# Editing a nanobody against a Marinoscillum STAS/SEC14 domain protein

Target, a STAS/SEC14 domain-containing protein from Marinoscillum: MSSSITLKDTSGQTFFFCIPIYERGIIKCTWTGNLMEISPAKEAALSIVQQLKETGYTKVIDDNRLGSGPWPDFMDWLRTDWINALLKTNLKSYAHVVSPDTNAKQPAYEIFNQTIKNVDFVTFGSYDMALNWLEEN

Starting nanobody (VHH), numbered sequentially like the target: QVQLVESGGGLVQPGGSLRLSCVDSRSILRKSMVNWYRQAPGKERELVAALFLDGNSNYADSVKGRFTISRDNAKNTVYLQMRDLKPEDTAVYYCNLFLVRGGRGSPWGQGTQVTVSS

Folding the sequences together gives this model.
């Protein structure tokens, strides 16, 4: 089993964790809502890429229900550098889970609702529906 | 040929209501996320409402509580119900479908003009 990744802010509070779920072949990532800085957020986003490379898994569930934003400079980096890094993994399906009450932000929405090189990115308002979608194929 | 056709726009007074419609000729609505965008003159197109595949919806802050997105899969039609319209809502409105597997967004149509003025 590949090990989990836990990232903490300077006060010692966890802002992100990422766990390979062996029984499902899914990388589960969770944002806790504690983070307000871009550089640690980039580190967290890159840890998803690392987990995909180490496990060879093809599915991510990214639980951002507690996440905050928007961060325009972070979104620009996600759209370019991060997406390019993801495309160098075995990723096939990326489910992005948001709170139903969270305002849709156009840059983030476009990132997580597209298909690039046969990798599907889809946003859900329900964790269970995202999981069902990931497991349909 | 895949096309979306928006309709239901018009001129309305502040506080009024309109219901926009969008017909999906590809019959892919059941497997698609549904979006409404708007574009005011000289501004970028902005997302107004999204209806997720799971039935949850999301709205821009400027329209939350006033607009409702919905779909009728049997009629291959998407709706945007707009209430309590304000001059700031004046724009061309576009619908968009995004197929969640092997997805392609639909091409942009001509849109439907909504004008809110006295």
């Amino acid at each position: 089993m590949s090990s989990s990744i836990t990232l903490k802010d300077t006060s010692g509070q966890t802002f992100f964790f990422c766990i390979p779920i062996y029984e499902r072949g899914i990388i589960k990532c969770t944002w806790t809502g504690n983070l307000m800085e871009i550089s640690p957020a980039k580190e967290a986003a890159l840890s998803i890429v690392q987990q995909l490379k180490e496990t060879g898994y093809t599915k991510v569930i990214d639980d951002n229900r507690l996440g905050s934003g928007p961060w325009p400079d972070f979104m620009d980096w996600l759209r370019t550098d991060w997406i390019n890094a993801l495309l160098k993994t075995n990723l096939k399906s990326y489910a992005h889970v948001v709170s139903p009450d969270t305002n849709a932000k156009q840059p983030a929405y476009e990132i997580f609702n597209q298909t690039i090189k046969n990798v599907d990115f889809v946003t859900f308002g329900s964790y269970d529906m995202a999981l069902n979608w990931l497991e349909e194929n | 040929q895949v096309q979306l056709v928006e309709s239901g726009g018009g001129l309305v007074q502040p506080g009024g209501s309109l219901r926009l419609s969008c017909v999906d000729s590809r019959s892919i609505l059941r497997k698609s996320m549904v979006n409404w965008y708007r574009q005011a003159p000289g501004k970028e197109r902005e997302l107004v409402a999204a209806l997720f595949l799971d039935g949850n919806s999301n709205y821009a802050d400027s329209v939350k509580g006033r607009f409702t997105i919905s779909r009728d899969n049997a009629k291959n039609t998407v709706y945007l119900q707009m209430r309590d319209l304000k001059p700031e809502d004046t724009a061309v409105y576009y619908c968009n479908l995004f197929l969640v597997r092997g997805g392609r967004g639909s091409p942009w149509g001509q849109g439907t003009q909504v004008t809110v003025s006295s």

All structures here are computer models of target and binder, and all binding outcomes are predictions drawn from them, not measurements.

## 1. Asn56Asp

The binder bearing Asn56Asp is predicted to engage the target less tightly than the incumbent, the best design so far (here, the starting nanobody). Asn56, in CDR2, rests against the target's Pro100 and Gly125. The variant has no reliable bound model, but a proline ring and a glycine plausibly offer a carboxylate little in return for shedding its water.

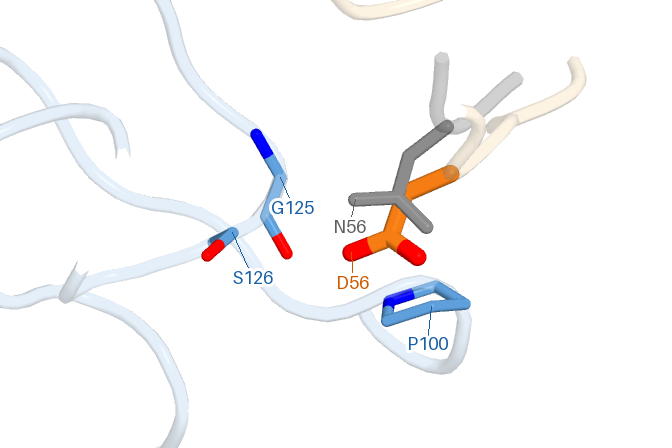
Asn56Asp near target Pro100, Gly125 and Ser126, with the old side chain gray, the new one orange and target residues blue. Each close-up shows one of several predicted models, with close polar atoms joined by dashes; the text follows the consensus of the predictions, so the two can differ.

## 2. Arg101Lys

Arg101Lys is likely detrimental to binding, relative to the incumbent. In CDR3, Arg101 forms a salt bridge with target Asp120, hydrogen bonds to Ser93 and the Trp133 backbone, and lies against Trp133. The lysine variant cannot be placed with confidence. It keeps the charge, so I suspect it misses arginine's reach and flat, multi-donor guanidinium group.

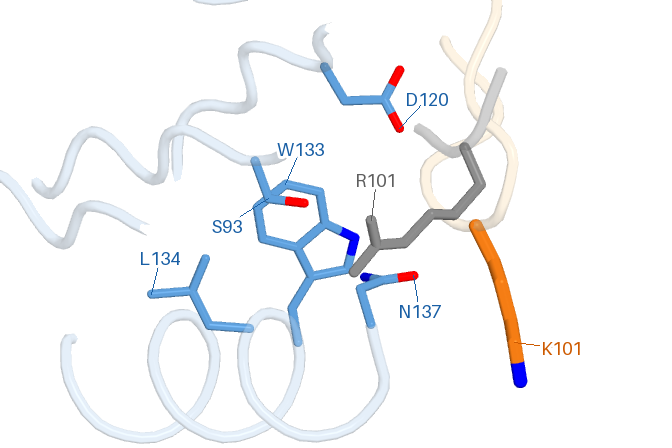
Arg101Lys beside target Ser93, Asp120 and Trp133.

## 3. Leu53Tyr + Asn56Val + Ser57Pro

Introducing Leu53Tyr + Asn56Val + Ser57Pro is expected to raise binding. All three sit in CDR2. Leu53 had no consistent contact, whereas Tyr53 meets target Val122, Phe124 and Trp133 and makes a main-chain hydrogen bond with Thr123. Val56 keeps the contacts with target Pro100 and Gly125, and position 57 still only grazes Pro100. Binder Arg101 lets go of target Ser93 and Trp133.

An aromatic ring on a hydrophobic patch is an attractive explanation, but no edit is isolated. All three carry forward in the new incumbent.

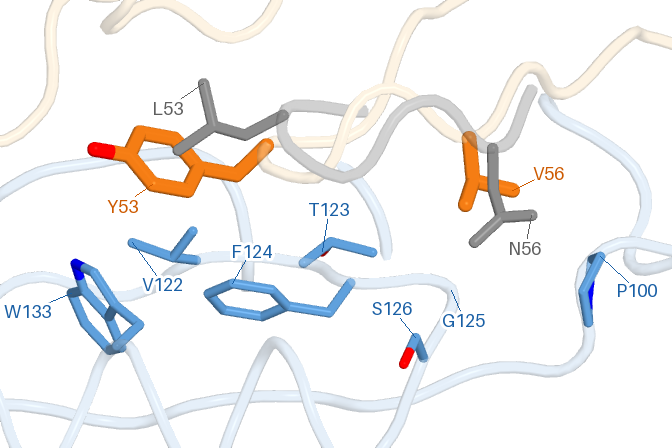
Leu53Tyr and Asn56Val with target Pro100, Val122, Phe124, Gly125 and Trp133.

## 4. Ala50Tyr + Phe52Thr + Arg101Tyr

With Ala50Tyr + Phe52Thr + Arg101Tyr, the binder is modelled to hold the target less tightly than the incumbent does. In CDR2, Tyr50 gains packing against target Ala104 and Tyr109, but Thr52 keeps only Thr123 and Phe124, giving up phenylalanine's reach to Val98 and Tyr109. Tyr101 loses the hydrogen bond that arginine now makes to target Asn137. Binder Asn58 also loses contacts with target Thr102 and Ala104. The added ring apparently cannot repay these combined losses.

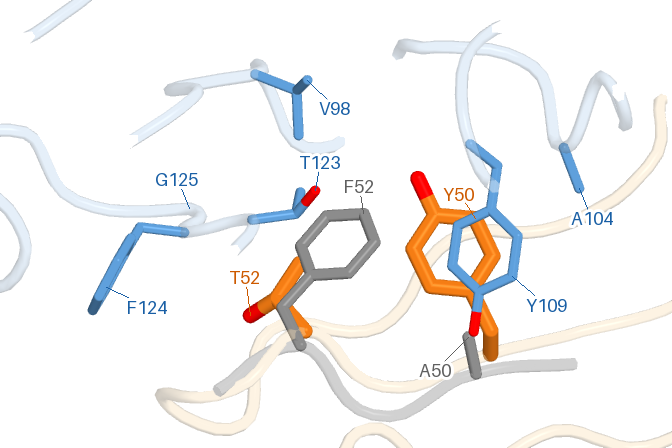
Ala50Tyr and Phe52Thr among target Val98, Ala104, Tyr109, Thr123 and Phe124.

## 5. Tyr53Ser

Tyr53Ser is likely to be very detrimental to binding compared with the incumbent, and no dependable complex emerges. Serine keeps a hydroxyl and could in principle keep the main-chain bond to target Thr123, but it cannot cover Val122, Phe124 and Trp133. This single edit suggests that the ring's hydrophobic bulk matters in this loop.

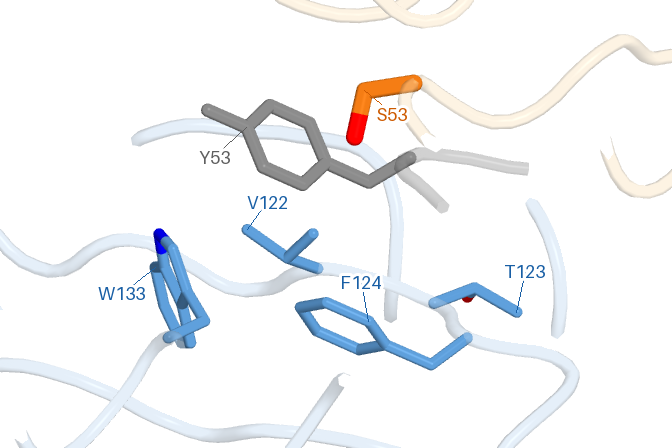
Tyr53Ser laid onto the earlier design's pose, by target Val122, Thr123, Phe124 and Trp133.

## 6. Phe52Pro + Tyr53Asn + Phe98Tyr

Introducing Phe52Pro + Tyr53Asn + Phe98Tyr is predicted to lower binding sharply. The binder's position on the target becomes uncertain. Both CDR2 rings that covered the target's Val122 to Phe124 strand are gone, and proline may also distort the loop. That could be enough, so we learn little about adding a hydroxyl to CDR3's Phe98, which lay against target Asn113.

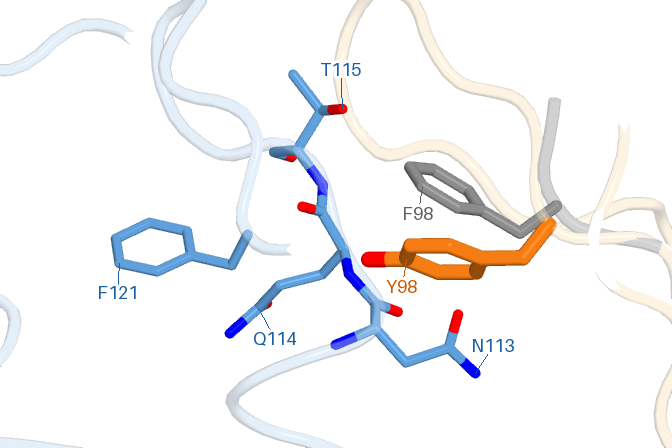
Phe98Tyr laid onto the earlier design's pose, near target Asn113, Gln114, Thr115 and Phe121.

## 7. Tyr53Arg + Asn58Asp + Arg101Gln

The binder bearing Tyr53Arg + Asn58Asp + Arg101Gln is expected to engage the target far less tightly than the incumbent, and it has no trustworthy bound structure. In CDR2, Asn58 was hydrogen bonding to the backbone of target Pro100, Thr102 and Ala104, and aspartate has no side-chain donor for backbone carbonyls. The design also replaces the ring at 53 with a charge and removes the arginine that reached target Asn137. Any of these could contribute.

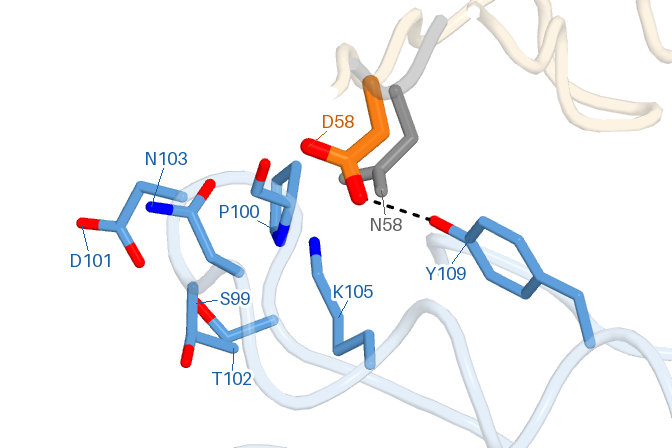
Asn58Asp beside the target loop from Ser99 to Lys105, with Tyr109.

## 8. Met33Leu

Relative to the incumbent, Met33Leu is likely to harm binding severely. Met33, in CDR1, fits against target Asn113 and Val122, while the leucine variant yields no convincing complex. Both residues are hydrophobic, so shape is the probable issue: leucine is shorter and branches earlier than flexible methionine.

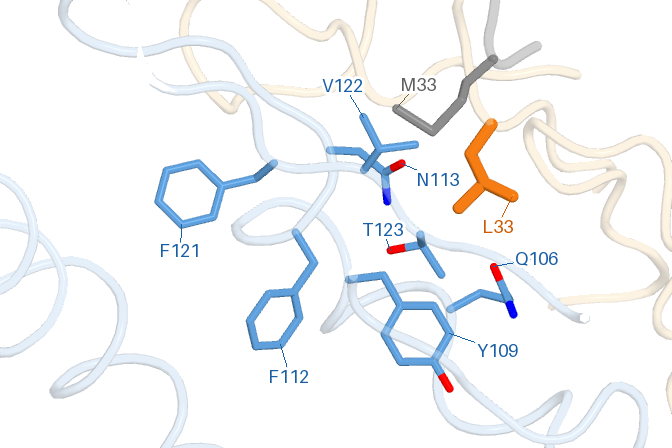
Met33Leu near target Tyr109, Asn113, Val122 and Thr123.

## 9. Asp54Ala

Introducing Asp54Ala is predicted to cut binding steeply. Asp54, in CDR2, hydrogen bonds to the backbone of target Gly125 and Ser126 and touches Phe124 and Met129. A carboxylate is well suited to a loop's exposed NH groups, and a methyl cannot accept their hydrogen bonds. Losing that anchor may be why the variant finds no well-defined placement.

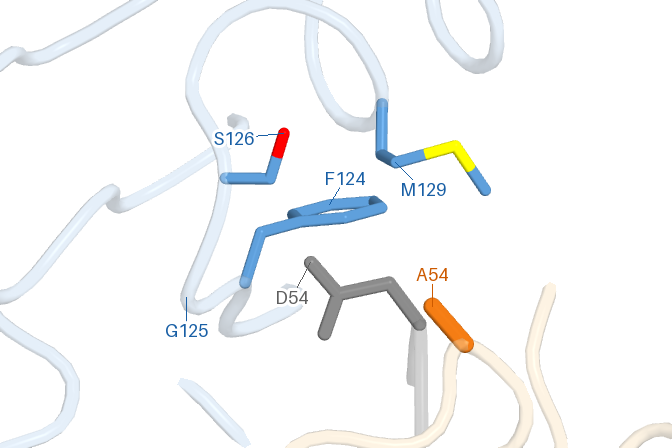
Asp54Ala laid onto the earlier design's pose, by target Phe124, Gly125, Ser126 and Met129.

## 10. Asn35His + Phe52Ala + Val100Met

A binder with Asn35His + Phe52Ala + Val100Met is predicted to grip far more weakly than the incumbent. CDR1's Asn35 was hydrogen bonded to target Tyr109, and CDR3's Val100 sat against Asp120 and Val122. Both grow, while Phe52 loses the ring spanning target Val98, Tyr109, Thr123 and Phe124. Crowding and a cavity are both possible, but the modelled complex is too uncertain to tell.

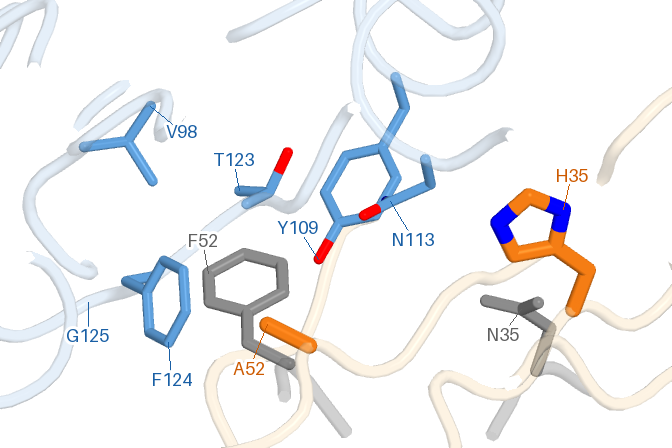
Asn35His and Phe52Ala with target Val98, Tyr109, Asn113, Thr123 and Phe124.

## 11. Gly55Asp + Pro57Ala

Gly55Asp + Pro57Ala is likely beneficial for binding, relative to the incumbent. The edited residues' contacts don't explain it: position 55 stays clear of the target, and 57 merely brushes target Pro100.

Elsewhere, binder Arg101 regains target Ser93 and Trp133, and binder Gly102 bonds through its backbone to Asp120. Tyr53 loses its contact with target Val122 and its bond to Thr123. Perhaps a change in CDR2's shape reseats the binder. Both edits carry forward.

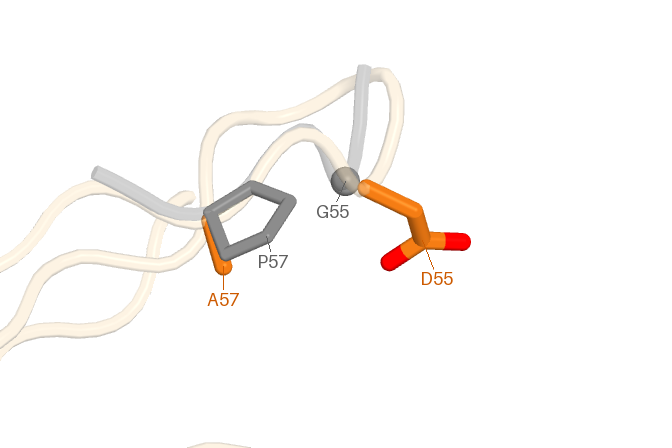
Gly55Asp and Pro57Ala, with no target residue close enough to be drawn.

## 12. Phe98Leu

Introducing Phe98Leu is expected to lower binding. Leucine touches target Asn113 and Gln114, just as phenylalanine did. Binder Asn35 loses target Tyr109 and framework Asp61 loses its hydrogen bond to Asn103, while Asn58 gains bonds to target Pro100 and Tyr109 and Tyr53 recovers Val122. These trades give no clear cause, though a flat ring may fill the space better.

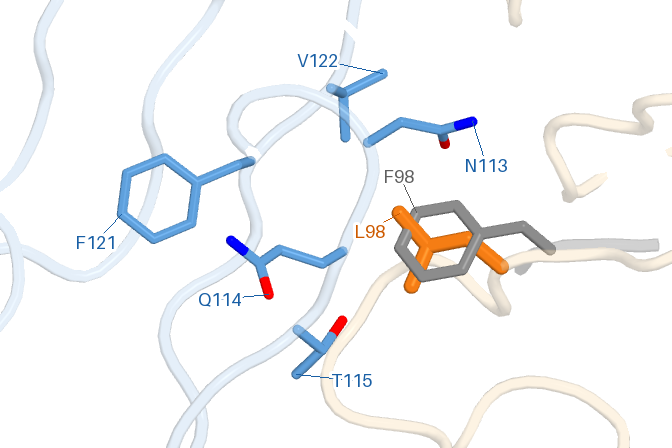
Phe98Leu beside target Asn113, Gln114, Thr115 and Phe121.

## 13. Ala50Val + Asp54Ser + Asn58Asp

The binder carrying Ala50Val + Asp54Ser + Asn58Asp is predicted to engage the target much less tightly than the incumbent, with no credible binding arrangement. Valine adds bulk where Ala50 met target Tyr109. Serine removes the carboxylate at target Gly125 and Ser126, and Asp58 removes the amide that bonded to the Thr102 and Ala104 backbone. This echoes designs 7 and 9, without singling out an edit.

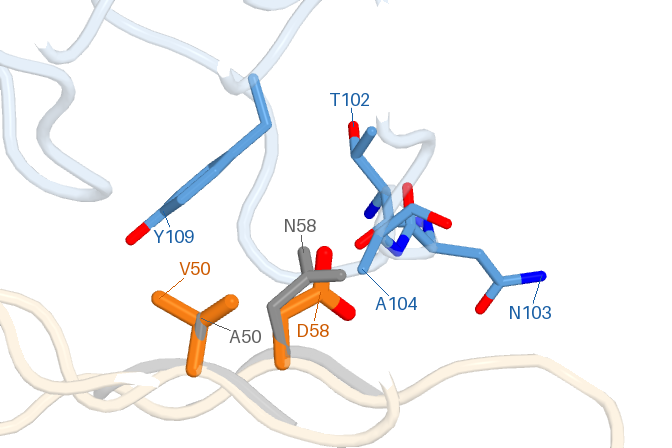
Ala50Val and Asn58Asp laid onto the earlier design's pose, near target Thr102, Asn103, Ala104 and Tyr109.

## 14. Met33Gln

Met33Gln is likely to benefit binding relative to the incumbent. Methionine lay against target Tyr109 and Asn113. Glutamine gives up Tyr109 but keeps Asn113 and adds a hydrogen bond to it. With similar length and flexibility, it plausibly fits where leucine struggled, and its amide suits an asparagine partner.

The shifts at binder Asn35, Tyr53, Asn58 and Asp61 match those in design 12, which went the other way, so the new hydrogen bond is the better explanation. Gln33 carries forward.

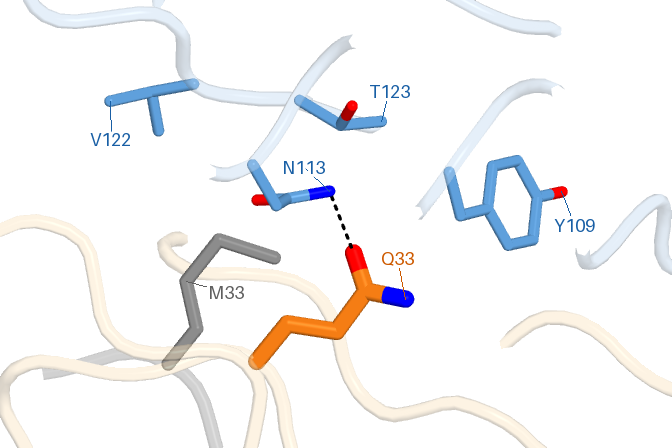
Met33Gln with target Tyr109, Asn113, Val122 and Thr123.

## 15. Gln33Leu + Phe98Trp

Introducing Gln33Leu + Phe98Trp is predicted to weaken binding greatly. Leu33 still touches target Asn113 but cannot hydrogen bond to it. Trp98 keeps Asn113 and trades target Tyr109 and Glu110 for Gln114. Binder Phe52 and Tyr53 lose target Gly125 and Val122 respectively, although some hydrogen bonds form elsewhere. Leucine already fared badly alone at 33, so tryptophan's share is unknown.

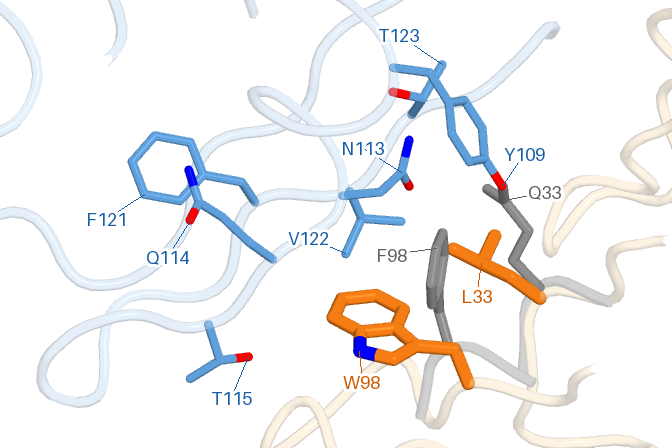
Gln33Leu and Phe98Trp near target Tyr109, Asn113 and Gln114, with the old binder laid onto the new pose.

## 16. Ala50Gly + Tyr59Glu + Leu99Gln

The binder bearing Ala50Gly + Tyr59Glu + Leu99Gln is expected to bind far less tightly than the incumbent. In CDR2, Tyr59's main-chain hydrogen bond to target Ala104 disappears, and Glu59 only skims Gln106. Position 50 still just brushes target Tyr109, while Gln99 in CDR3 loses leucine's faint contact with Asn113 and Gln114.

The binder shifts, pulling Leu47, Phe52 and Tyr53 off target Ala104, Gly125 and Val122 respectively, despite new contacts elsewhere. The replaced side chains may have supported the binding loops more than they touched the target.

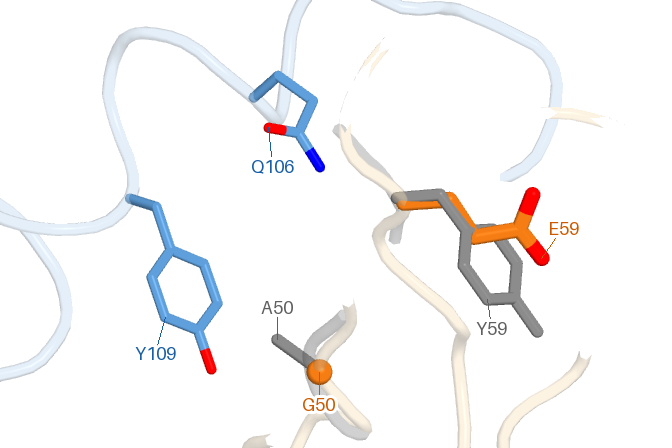
Ala50Gly and Tyr59Glu near target Gln106 and Tyr109, with the old binder laid onto the new pose.

## What this target wants from a binder

The overall best is design 14: QVQLVESGGGLVQPGGSLRLSCVDSRSILRKSQVNWYRQAPGKERELVAALFYDDVANYADSVKGRFTISRDNAKNTVYLQMRDLKPEDTAVYYCNLFLVRGGRGSPWGQGTQVTVSS

It differs from the start by Met33Gln + Leu53Tyr + Gly55Asp + Asn56Val + Ser57Ala. Its predicted binding is far better, with moderate confidence in the modelled interface.

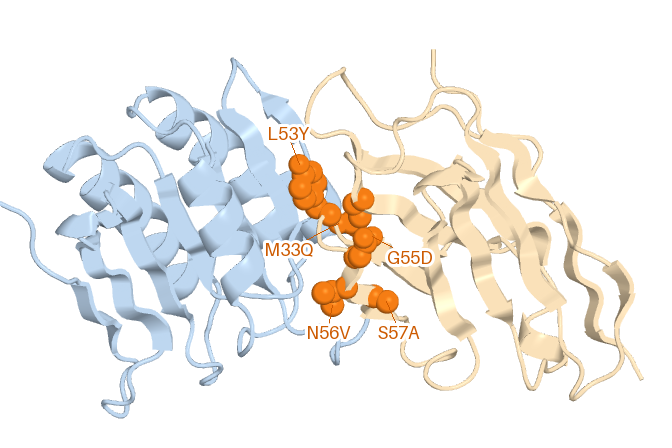
The whole final complex, target pale blue and binder pale orange, with side chains that differ from the start as orange spheres.

The predictions favor an interface carried mainly by CDR2. Binder Phe52 and Tyr53 lay aromatic rings over target Val98, Tyr109, Val122 to Phe124 and Trp133. Beside them, Asp54 bonds to the Gly125 and Ser126 backbone, an uncharged Val56 meets target Pro100, and Asn58 offers an amide to the Pro100 to Ala104 loop. The evidence at 52 and 58 comes only from combined edits, as does that for the largely noncontacting Asp55 and Ala57.

Outside CDR2, they favor a slender, polar Gln33 and an aromatic Phe98 against target Asn113, and Arg101 near target Asp120.

They argue against leucine at 33 or 98, serine at 53, alanine at 54, aspartate at 56 and lysine at 101. Several of these look conservative, so match each site's shape and hydrogen bonding as well as its charge or hydrophobicity.